User: The target is a bacterial thioredoxin family protein.

Target sequence: MPLAVIKFSSEDCGICHKMSFYDKKVTEELGLQFVDVKMQDTATYRKYRKVLLTQYPDKSEMGWPTYIICDSPEEEPKILGEVKGGHPKGEFRTRLQSVIDENSN

Starting minibinder sequence: NSYQEIRQRILDKINSLLKSGDSPEILIRRLIKIMYEVLRYFDKGEISDEQFKEFYYLKIRVKKAIENQ

A model of the two together, with the target as the first chain:
């Protein structure tokens, strides 16, 4: 079952832009799908916000970027972890790997 | 709440923010908190996709105004 990373981002977010130089590539190198959900794409953003808030109702105040790692992103996704904010490439990889490791029984 | 009531509430908060005399860094943080309120209306379905987009672009204009001071 492929895991996915859902990036919640905004077009006017400088950190989101800096992360875009490597976040998708790193995610895909780890064998995960990558979905960038931009705030200005309002229909898509509403869809993924609903998924997130169904499982984490206290995430109404969420910074940008926020990366949600989940299983089955197309069917009742279960959230496995998150990476808050921007990080250097190596640290971003390490944080994603940690979530993968915590959920690989 | 009608959209006009929500819109007026958000505009009032933005106007108060701009008149406050706070530093640009504080103004940006307050603007983000106002957008969290807009997101709550959006999440609850109290504003449409198009209305949310209008608030999003308003935020961008206000942010630029703060940064150019």
């Amino acid at each position: 079952m492929p895991l996915a990373v859902i990036k919640f981002s905004s077009e006017d977010c400088g950190i989101c832009h800096k992360m875009s130089f490597y976040d998708k590539k790193v995610t895909e190198e780890l064998g995960l799908q990558f979905v960038d959900v931009k705030m200005q794409d309002t229909a898509t953003y509403r869809k993924y916000r609903k998924v997130l808030l169904t499982q984490y109702p206290d995430k109404s105040e969420m910074g940008w970027p926020t990366y949600i790692i989940c299983d089955s992103p197309e069917e009742e996704p279960k959230i496995l972890g998150e990476v808050k904010g921007g990080h250097p490439k190596g640290e971003f990889r390490t944080r994603l790997q940690s979530v993968i490791d915590e959920n690989s029984n | 709440n009608s959209y006009q009531e929500i819109r007026q509430r958000i505009l009032d908060k933005i106007n108060s923010l701009l008149k406050s005399g706070d530093s640009p860094e504080i103004l940006i943080r307050r603007l983000i908190k106002i957008m969290y309120e807009v997101l709550r209306y959006f999440d609850k379905g109290e504003i449409s996709d198009e209305q949310f987009k209008e608030f999003y672009y308003l935020k961008i204009r206000v942010k630029k105004a703060i940064e150019n001071q």

Reply: All structures and binding effects discussed here are computed predictions, which only experiments could confirm.

User: Does K53L in the binder weaken its interaction with the target?

Reply: No, the predicted interaction is essentially unaffected. K53, in the binder's third helix, rests against target T42. Leucine keeps that contact and also reaches target Q40, so the lysine's charge appears dispensable, while the added packing brings no clear benefit. The starting design remains the reference, the best design so far, on which each new mutant is built.

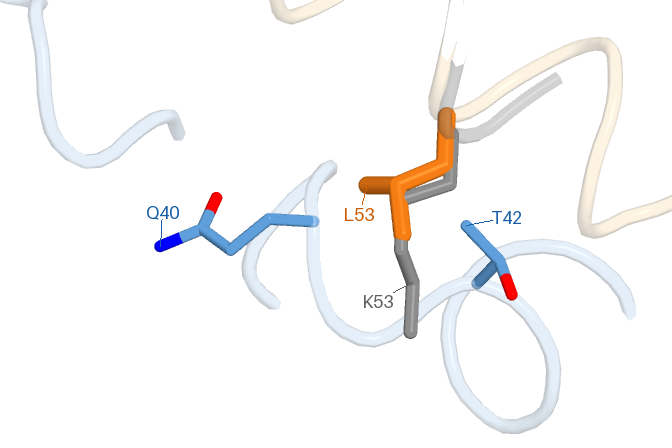
K53L beside target Q40 and T42, with the old side chain in gray, the new one in orange and target residues in blue. Throughout, dashed lines are the polar contacts of just the one model drawn; only those that persist from model to model count as bonds in the text.

User: What is the expected affinity change for the mutant with D49N, K53L and Y56I?

Reply: An increase is expected. All three sit in helix 3. Binder D49 forms a salt bridge with target R46, whereas N49 hydrogen-bonds to it and adds a backbone hydrogen bond with target T42, against which it still packs. L53 again reaches target Q40. I56 gives up the tyrosine's hydrogen bond to target S10 but stays against target M39 and Q40.

Since K53L alone changes little, the gain probably involves D49N, Y56I or the combination. This mutant becomes the reference.

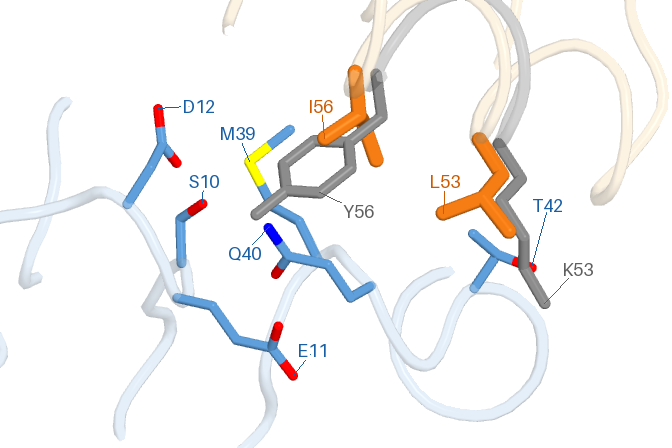
Y56I and K53L with target S10, E11, D12, M39, Q40 and T42.

User: Is the D43L mutant worse at binding the target than the reference?

Reply: Yes, it is predicted to be far worse. Binder D43, in helix 2, makes a salt bridge with target R49 and touches target L53. With leucine there, no reliable binding arrangement emerges. A likely reason is that a hydrocarbon side chain cannot replace the charge pairing with arginine. D43 stays.

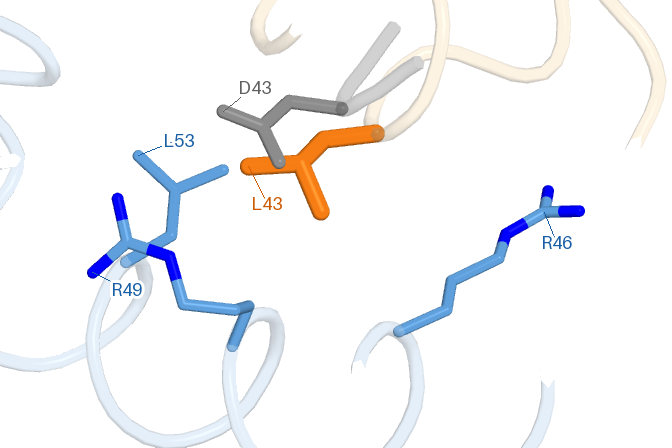
D43L with target R46, R49 and L53.

User: Does the binder bind the target better with R40A, N49D and I56L?

Reply: No, modelled binding is worse. In helix 2, binder R40 lies against target S60, while alanine finds no lasting partner. D49 restores the salt bridge with target R46 but loses the backbone hydrogen bond with target T42. L56 meets target M39 and Q40 as isoleucine does, and binder D43 gains packing against target R49. The lost contacts may outweigh the gains, but no single substitution can be blamed. The reference is unchanged.

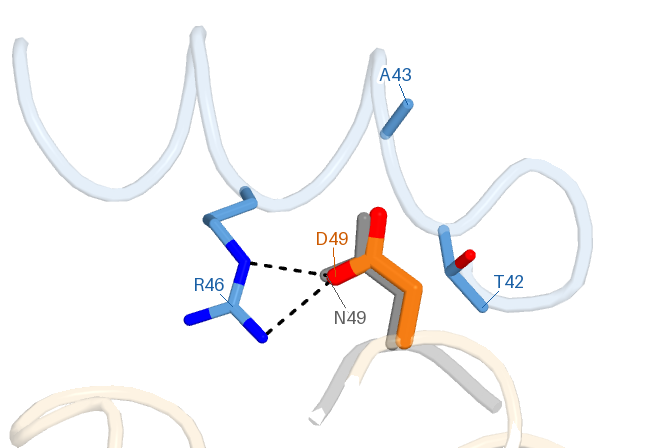
N49D with target T42, A43 and R46.

User: Do Y36F, L39E and I60M together weaken the interaction?

Reply: Yes, they are predicted to weaken it greatly. In the reference, Y36 and L39 of helix 2 contact target E61 and R49 respectively, and I60 of helix 3 contacts target D12. The mutant cannot be placed on the target with confidence. Putting a charge where leucine packs could be costly, even near an arginine, but the other substitutions may contribute. None is kept.

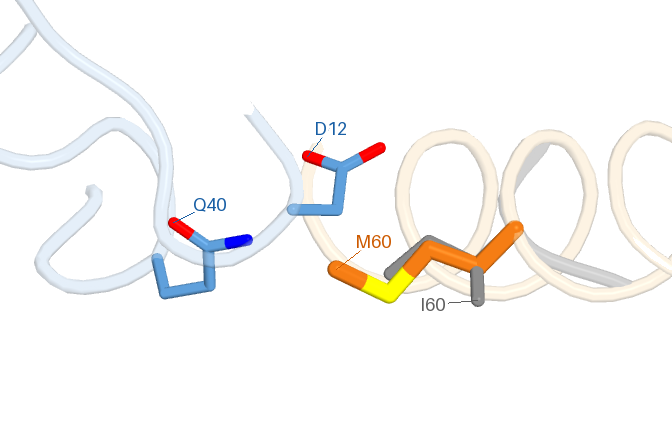
I60M, laid onto the earlier design's pose, with target D12 and Q40.

User: What affinity change is expected for F42V?

Reply: The prediction is an increase. At this helix 2 position, both residues pack against target R46 and share a backbone hydrogen bond with it, so the ring appears unnecessary. The differences lie elsewhere: binder Y36 gains a hydrogen bond to the backbone of target E61 and packing with target W64, and binder N49 reaches target A43. Binder R40 and D43 lose touch with target S60 and L53 respectively. The smaller valine may let the binder settle differently. F42V joins the reference.

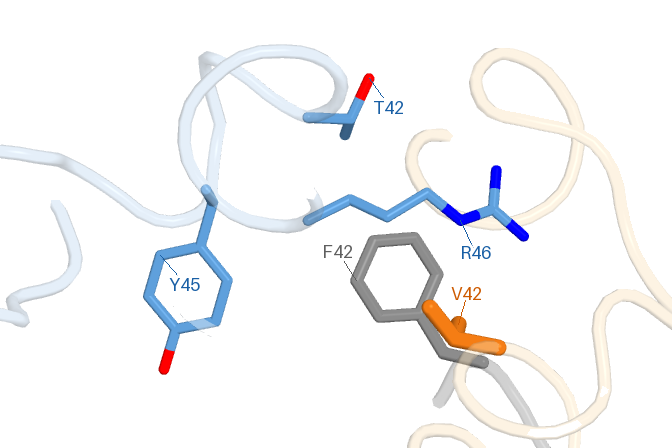
F42V with target T42, Y45 and R46.

User: Is I32M worse at binding than the reference?

Reply: Yes, its computed binding is worse. Binder I32, in helix 2, only grazes target W64, whereas methionine packs against it. That fuller contact does not explain the decline, though ordering a more flexible side chain might carry a cost. I32 stays.

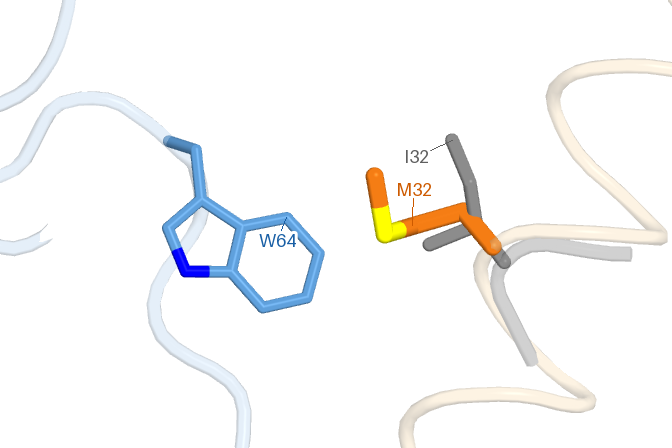
I32M with target W64.

User: Does the binder bind better with K59Y?

Reply: No, it is expected to bind far worse. Binder K59, in helix 3, forms a salt bridge with D12 in a target loop, and the mutant has no dependable bound structure. Tyrosine is bulky and uncharged, so it probably makes a poor partner for this aspartate. The reference keeps K59.

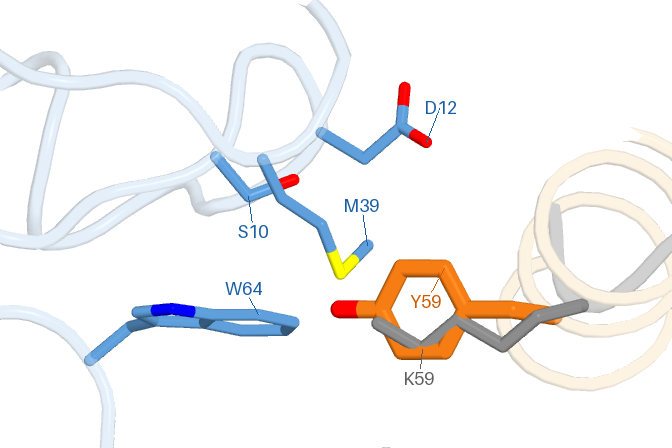
K59Y with target S10, D12, M39 and W64.

User: Does Q51E weaken the interaction?

Reply: No, the modelled interaction is about the same. Neither glutamine nor glutamate at this helix 3 position makes a persistent contact with the target, which may be why the added negative charge is tolerated. The substitution is not carried forward.

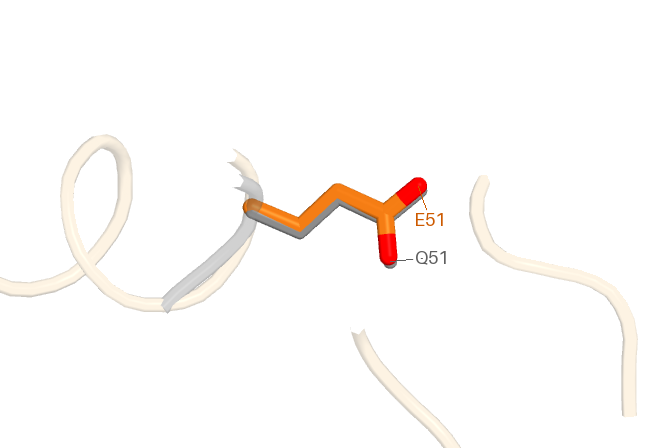
Q51E, with no target residue near enough to be drawn.

User: What is the expected affinity change with D22L, M35I and V62A?

Reply: A large decrease is expected. Binder D22, in a loop, and V62, in helix 3, have no stable target contacts, and M35, in helix 2, only brushes target M39. Yet the mutant's position on the target becomes uncertain. Such sparse contacts do not account for this, and an effect on the binder's own fold is only a possibility. The reference stands.

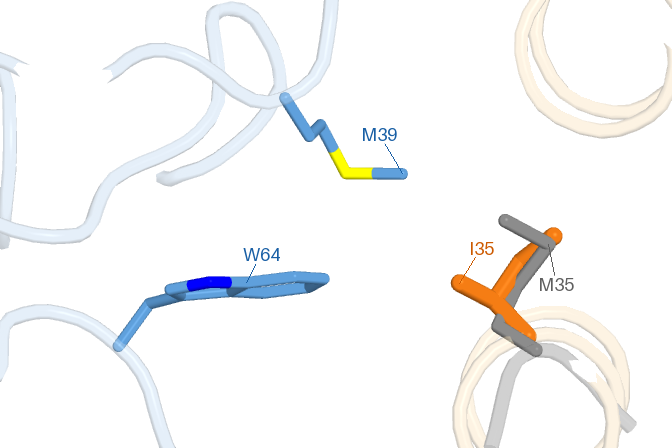
M35I with target M39 and W64.

User: Is the F55L mutant worse at binding than the reference?

Reply: No, it is predicted to be better. Neither phenylalanine nor leucine at this helix 3 position steadily touches the target, so the contacts offer no explanation. Leucine favors helices and might help the binder hold its shape. F55L becomes part of the reference.

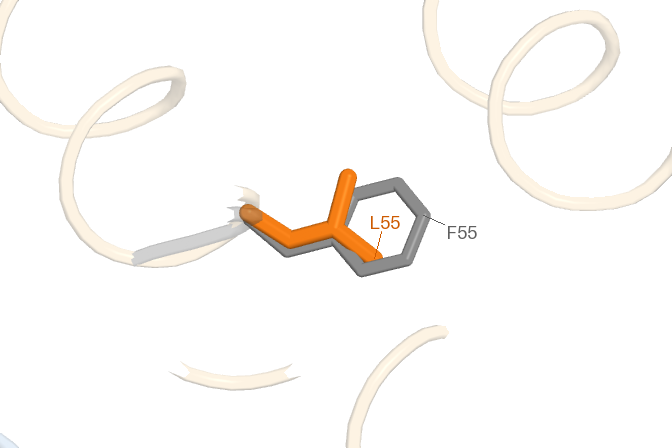
F55L, with no target residue close enough to show.

User: Does the binder bind better with M35Y, N49W and K63N?

Reply: No, predicted binding is much worse. Binder M35 lightly touches target M39 and W64. Binder N49 hydrogen-bonds with target T42 and R46 and packs against T42 and A43. Binder K63, in helix 3, holds target D12 through a salt bridge and a hydrogen bond to its backbone.

The mutant yields no trustworthy complex. Large rings at 35 and 49 could crowd the interface, and N63 lacks lysine's charge and reach, but these effects cannot be separated. All three are dropped.

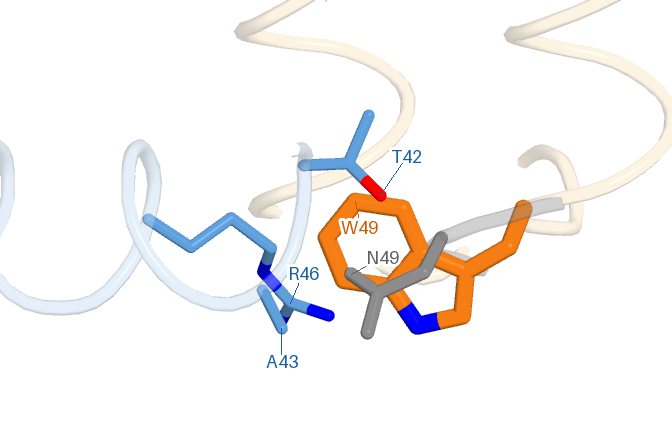
N49W with target T42, A43 and R46.

User: Does D43Y weaken the interaction?

Reply: Yes, it sharply weakens the predicted interaction. The substitution removes the carboxylate that pairs with target R49, and the binder no longer has a well-defined placement. Leucine and tyrosine differ in shape yet fare similarly, which suggests that the negative charge, and perhaps the small size, of D43 matters. It is retained.

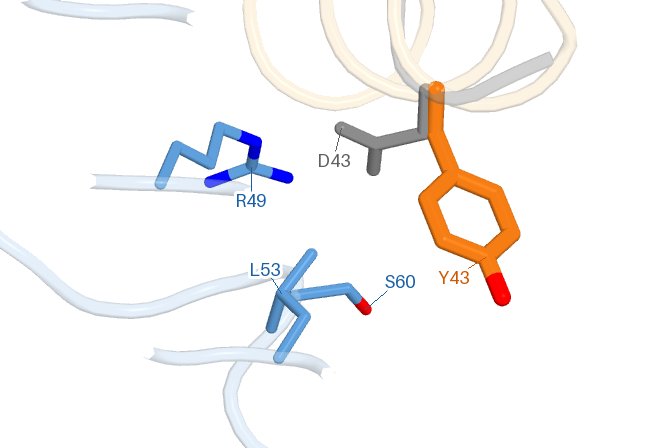
D43Y, laid onto the earlier design's pose, with target R49, L53 and S60.

User: What affinity change is expected for F52Y?

Reply: The computed affinity falls steeply. Binder F52, in helix 3, nestles against target M39, T42 and Y45, while the tyrosine mutant has no reliable fit. The only addition is a hydroxyl, so the site may lack either room for it or a partner to offset burying a polar group. F52 stays.

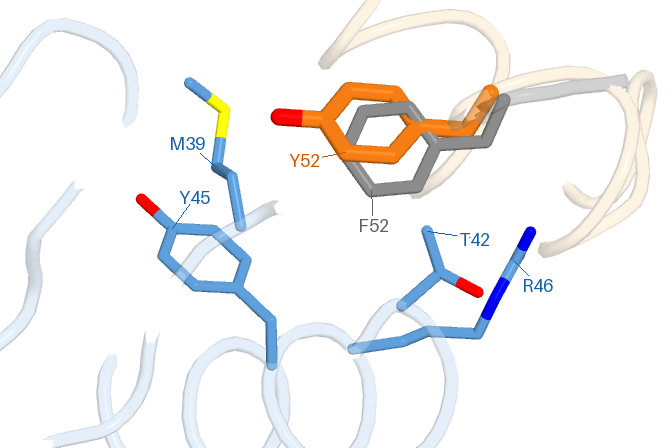
F52Y, overlaid on the earlier design's pose, with target M39, T42, Y45 and R46.

User: Is Y36F on its own worse at binding than the reference?

Reply: No, it is predicted to be about equivalent. Binder F36 loses the hydrogen bond to the backbone of target E61, but still packs against target E61 and W64 and adds M62. Binder M35 also settles against target W64. The extra packing may compensate for the missing hydroxyl.

This points toward L39E or I60M in the earlier loss involving Y36F, although the reference has since changed. Y36 remains in place.

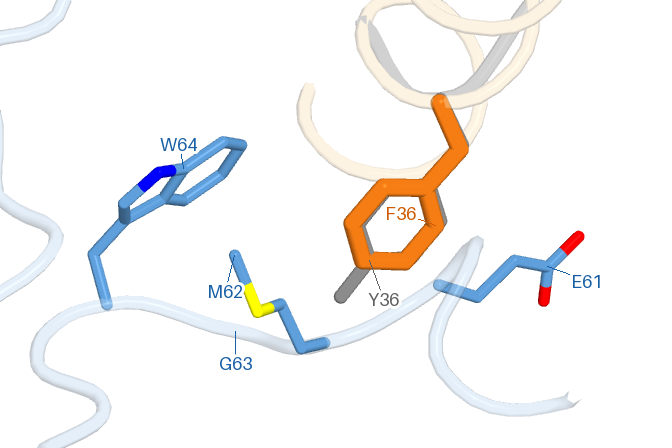
Y36F with target E61, M62, G63 and W64.

User: Does the binder bind better with L39F?

Reply: No, modelled binding is far worse. Binder L39 fits against target R49 and W64, and with phenylalanine no convincing complex is found. Leucine can suit both the hydrocarbon part of an arginine and a tryptophan ring, whereas a larger, rigid side chain may not fit there. L39 is kept.

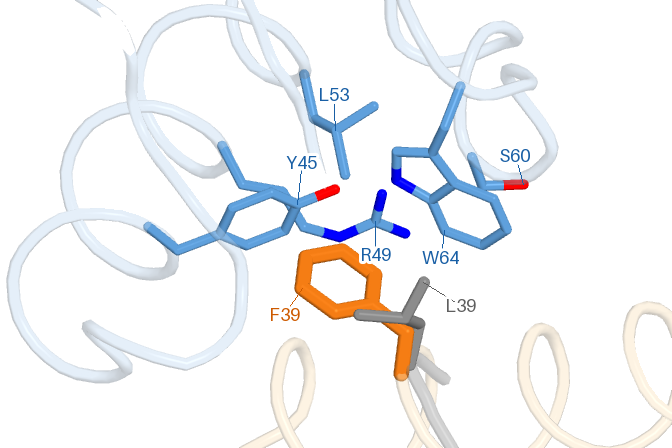
L39F, laid onto the earlier design's pose, with target Y45, R49, L53, S60 and W64.

User: Do Y36F, N49D and I56F together weaken the interaction?

Reply: Yes, severely, according to the prediction. In the reference, Y36 hydrogen-bonds with target E61, N49 does so with target T42 and R46, and I56 lies against target M39 and Q40. The mutant's placement is too uncertain to assign contacts.

Y36F alone is tolerated, so suspicion falls on N49D, I56F or the combination. N49D also appears in another mutant with weaker predicted binding, but never alone. Nor is a ring at 56 ruled out, since the starting design accommodates Y56 alongside D49. The reference is unchanged.

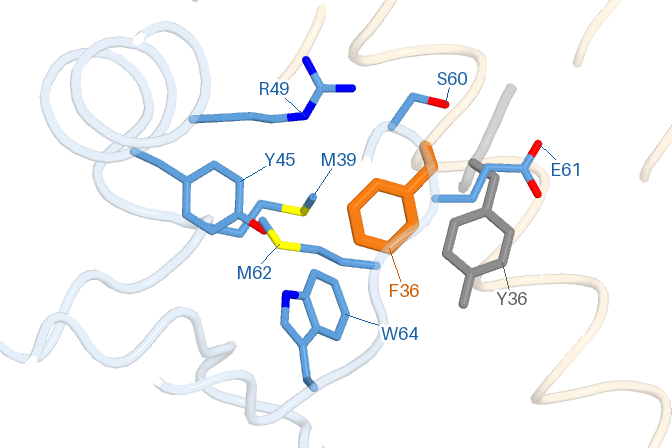
Y36F with target M39, Y45, R49, S60, E61, M62 and W64.

User: What is the expected affinity change for L39W?

Reply: A large decrease is predicted. Leucine's packing against target R49 and W64 gives way to a complex with no dependable geometry. Together with L39F, this suggests that binder position 39 has too little room for an aromatic side chain. The substitution is not kept.

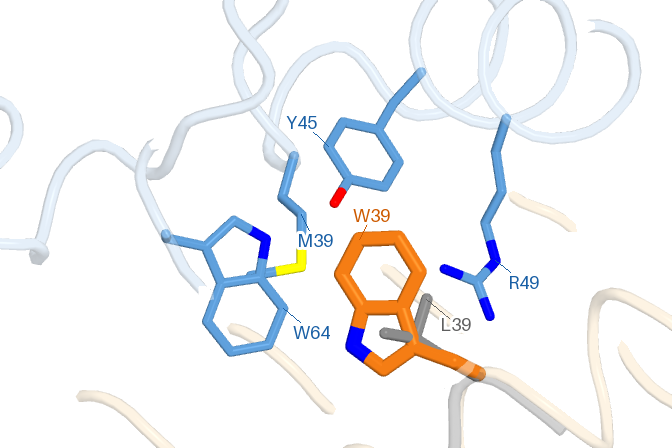
L39W, overlaid on the earlier design's pose, with target M39, Y45, R49 and W64.

User: Which design is best overall?

Reply: It is the one carrying F42V, D49N, K53L, F55L and Y56I. It is predicted to bind far better than the starting design, and its interface is modelled with confidence.

Final sequence: NSYQEIRQRILDKINSLLKSGDSPEILIRRLIKIMYEVLRYVDKGEISNEQFLELIYLKIRVKKAIENQ

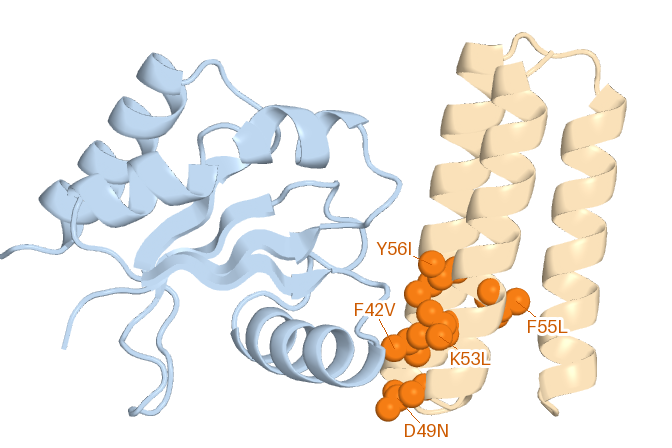
The whole final complex, with the target in pale blue, the binder in pale orange and side chains that differ from the start as orange spheres.

User: What does this target want from a binder?

Reply: The predictions favor closely fitting nonpolar side chains flanked by complementary charges, presented by helices 2 and 3. For packing, they favor leucine at binder position 39, against target R49 and W64, and phenylalanine at 52, against target M39, T42 and Y45. Either tyrosine or phenylalanine serves at 36, beside target E61 and W64.

Among the charges, the best supported are binder D43 facing target R49 and binder K59 facing target D12. Binder K63 also pairs with that aspartate, and binder K33 and R40 with target E61, though none of these is changed alone.

Binder N49, L53 and I56 are favored as a set along target M39 to R46, with asparagine supplying hydrogen bonds and the others packing. Smaller aliphatic residues are preferred to phenylalanine at binder positions 42 and 55, even though 55 has no steady contact with the target.

The predictions argue against removing the charge at binder position 43 or 59, putting an aromatic ring at 39, adding a hydroxyl at 52, or using methionine at 32, where more contact comes with weaker computed binding.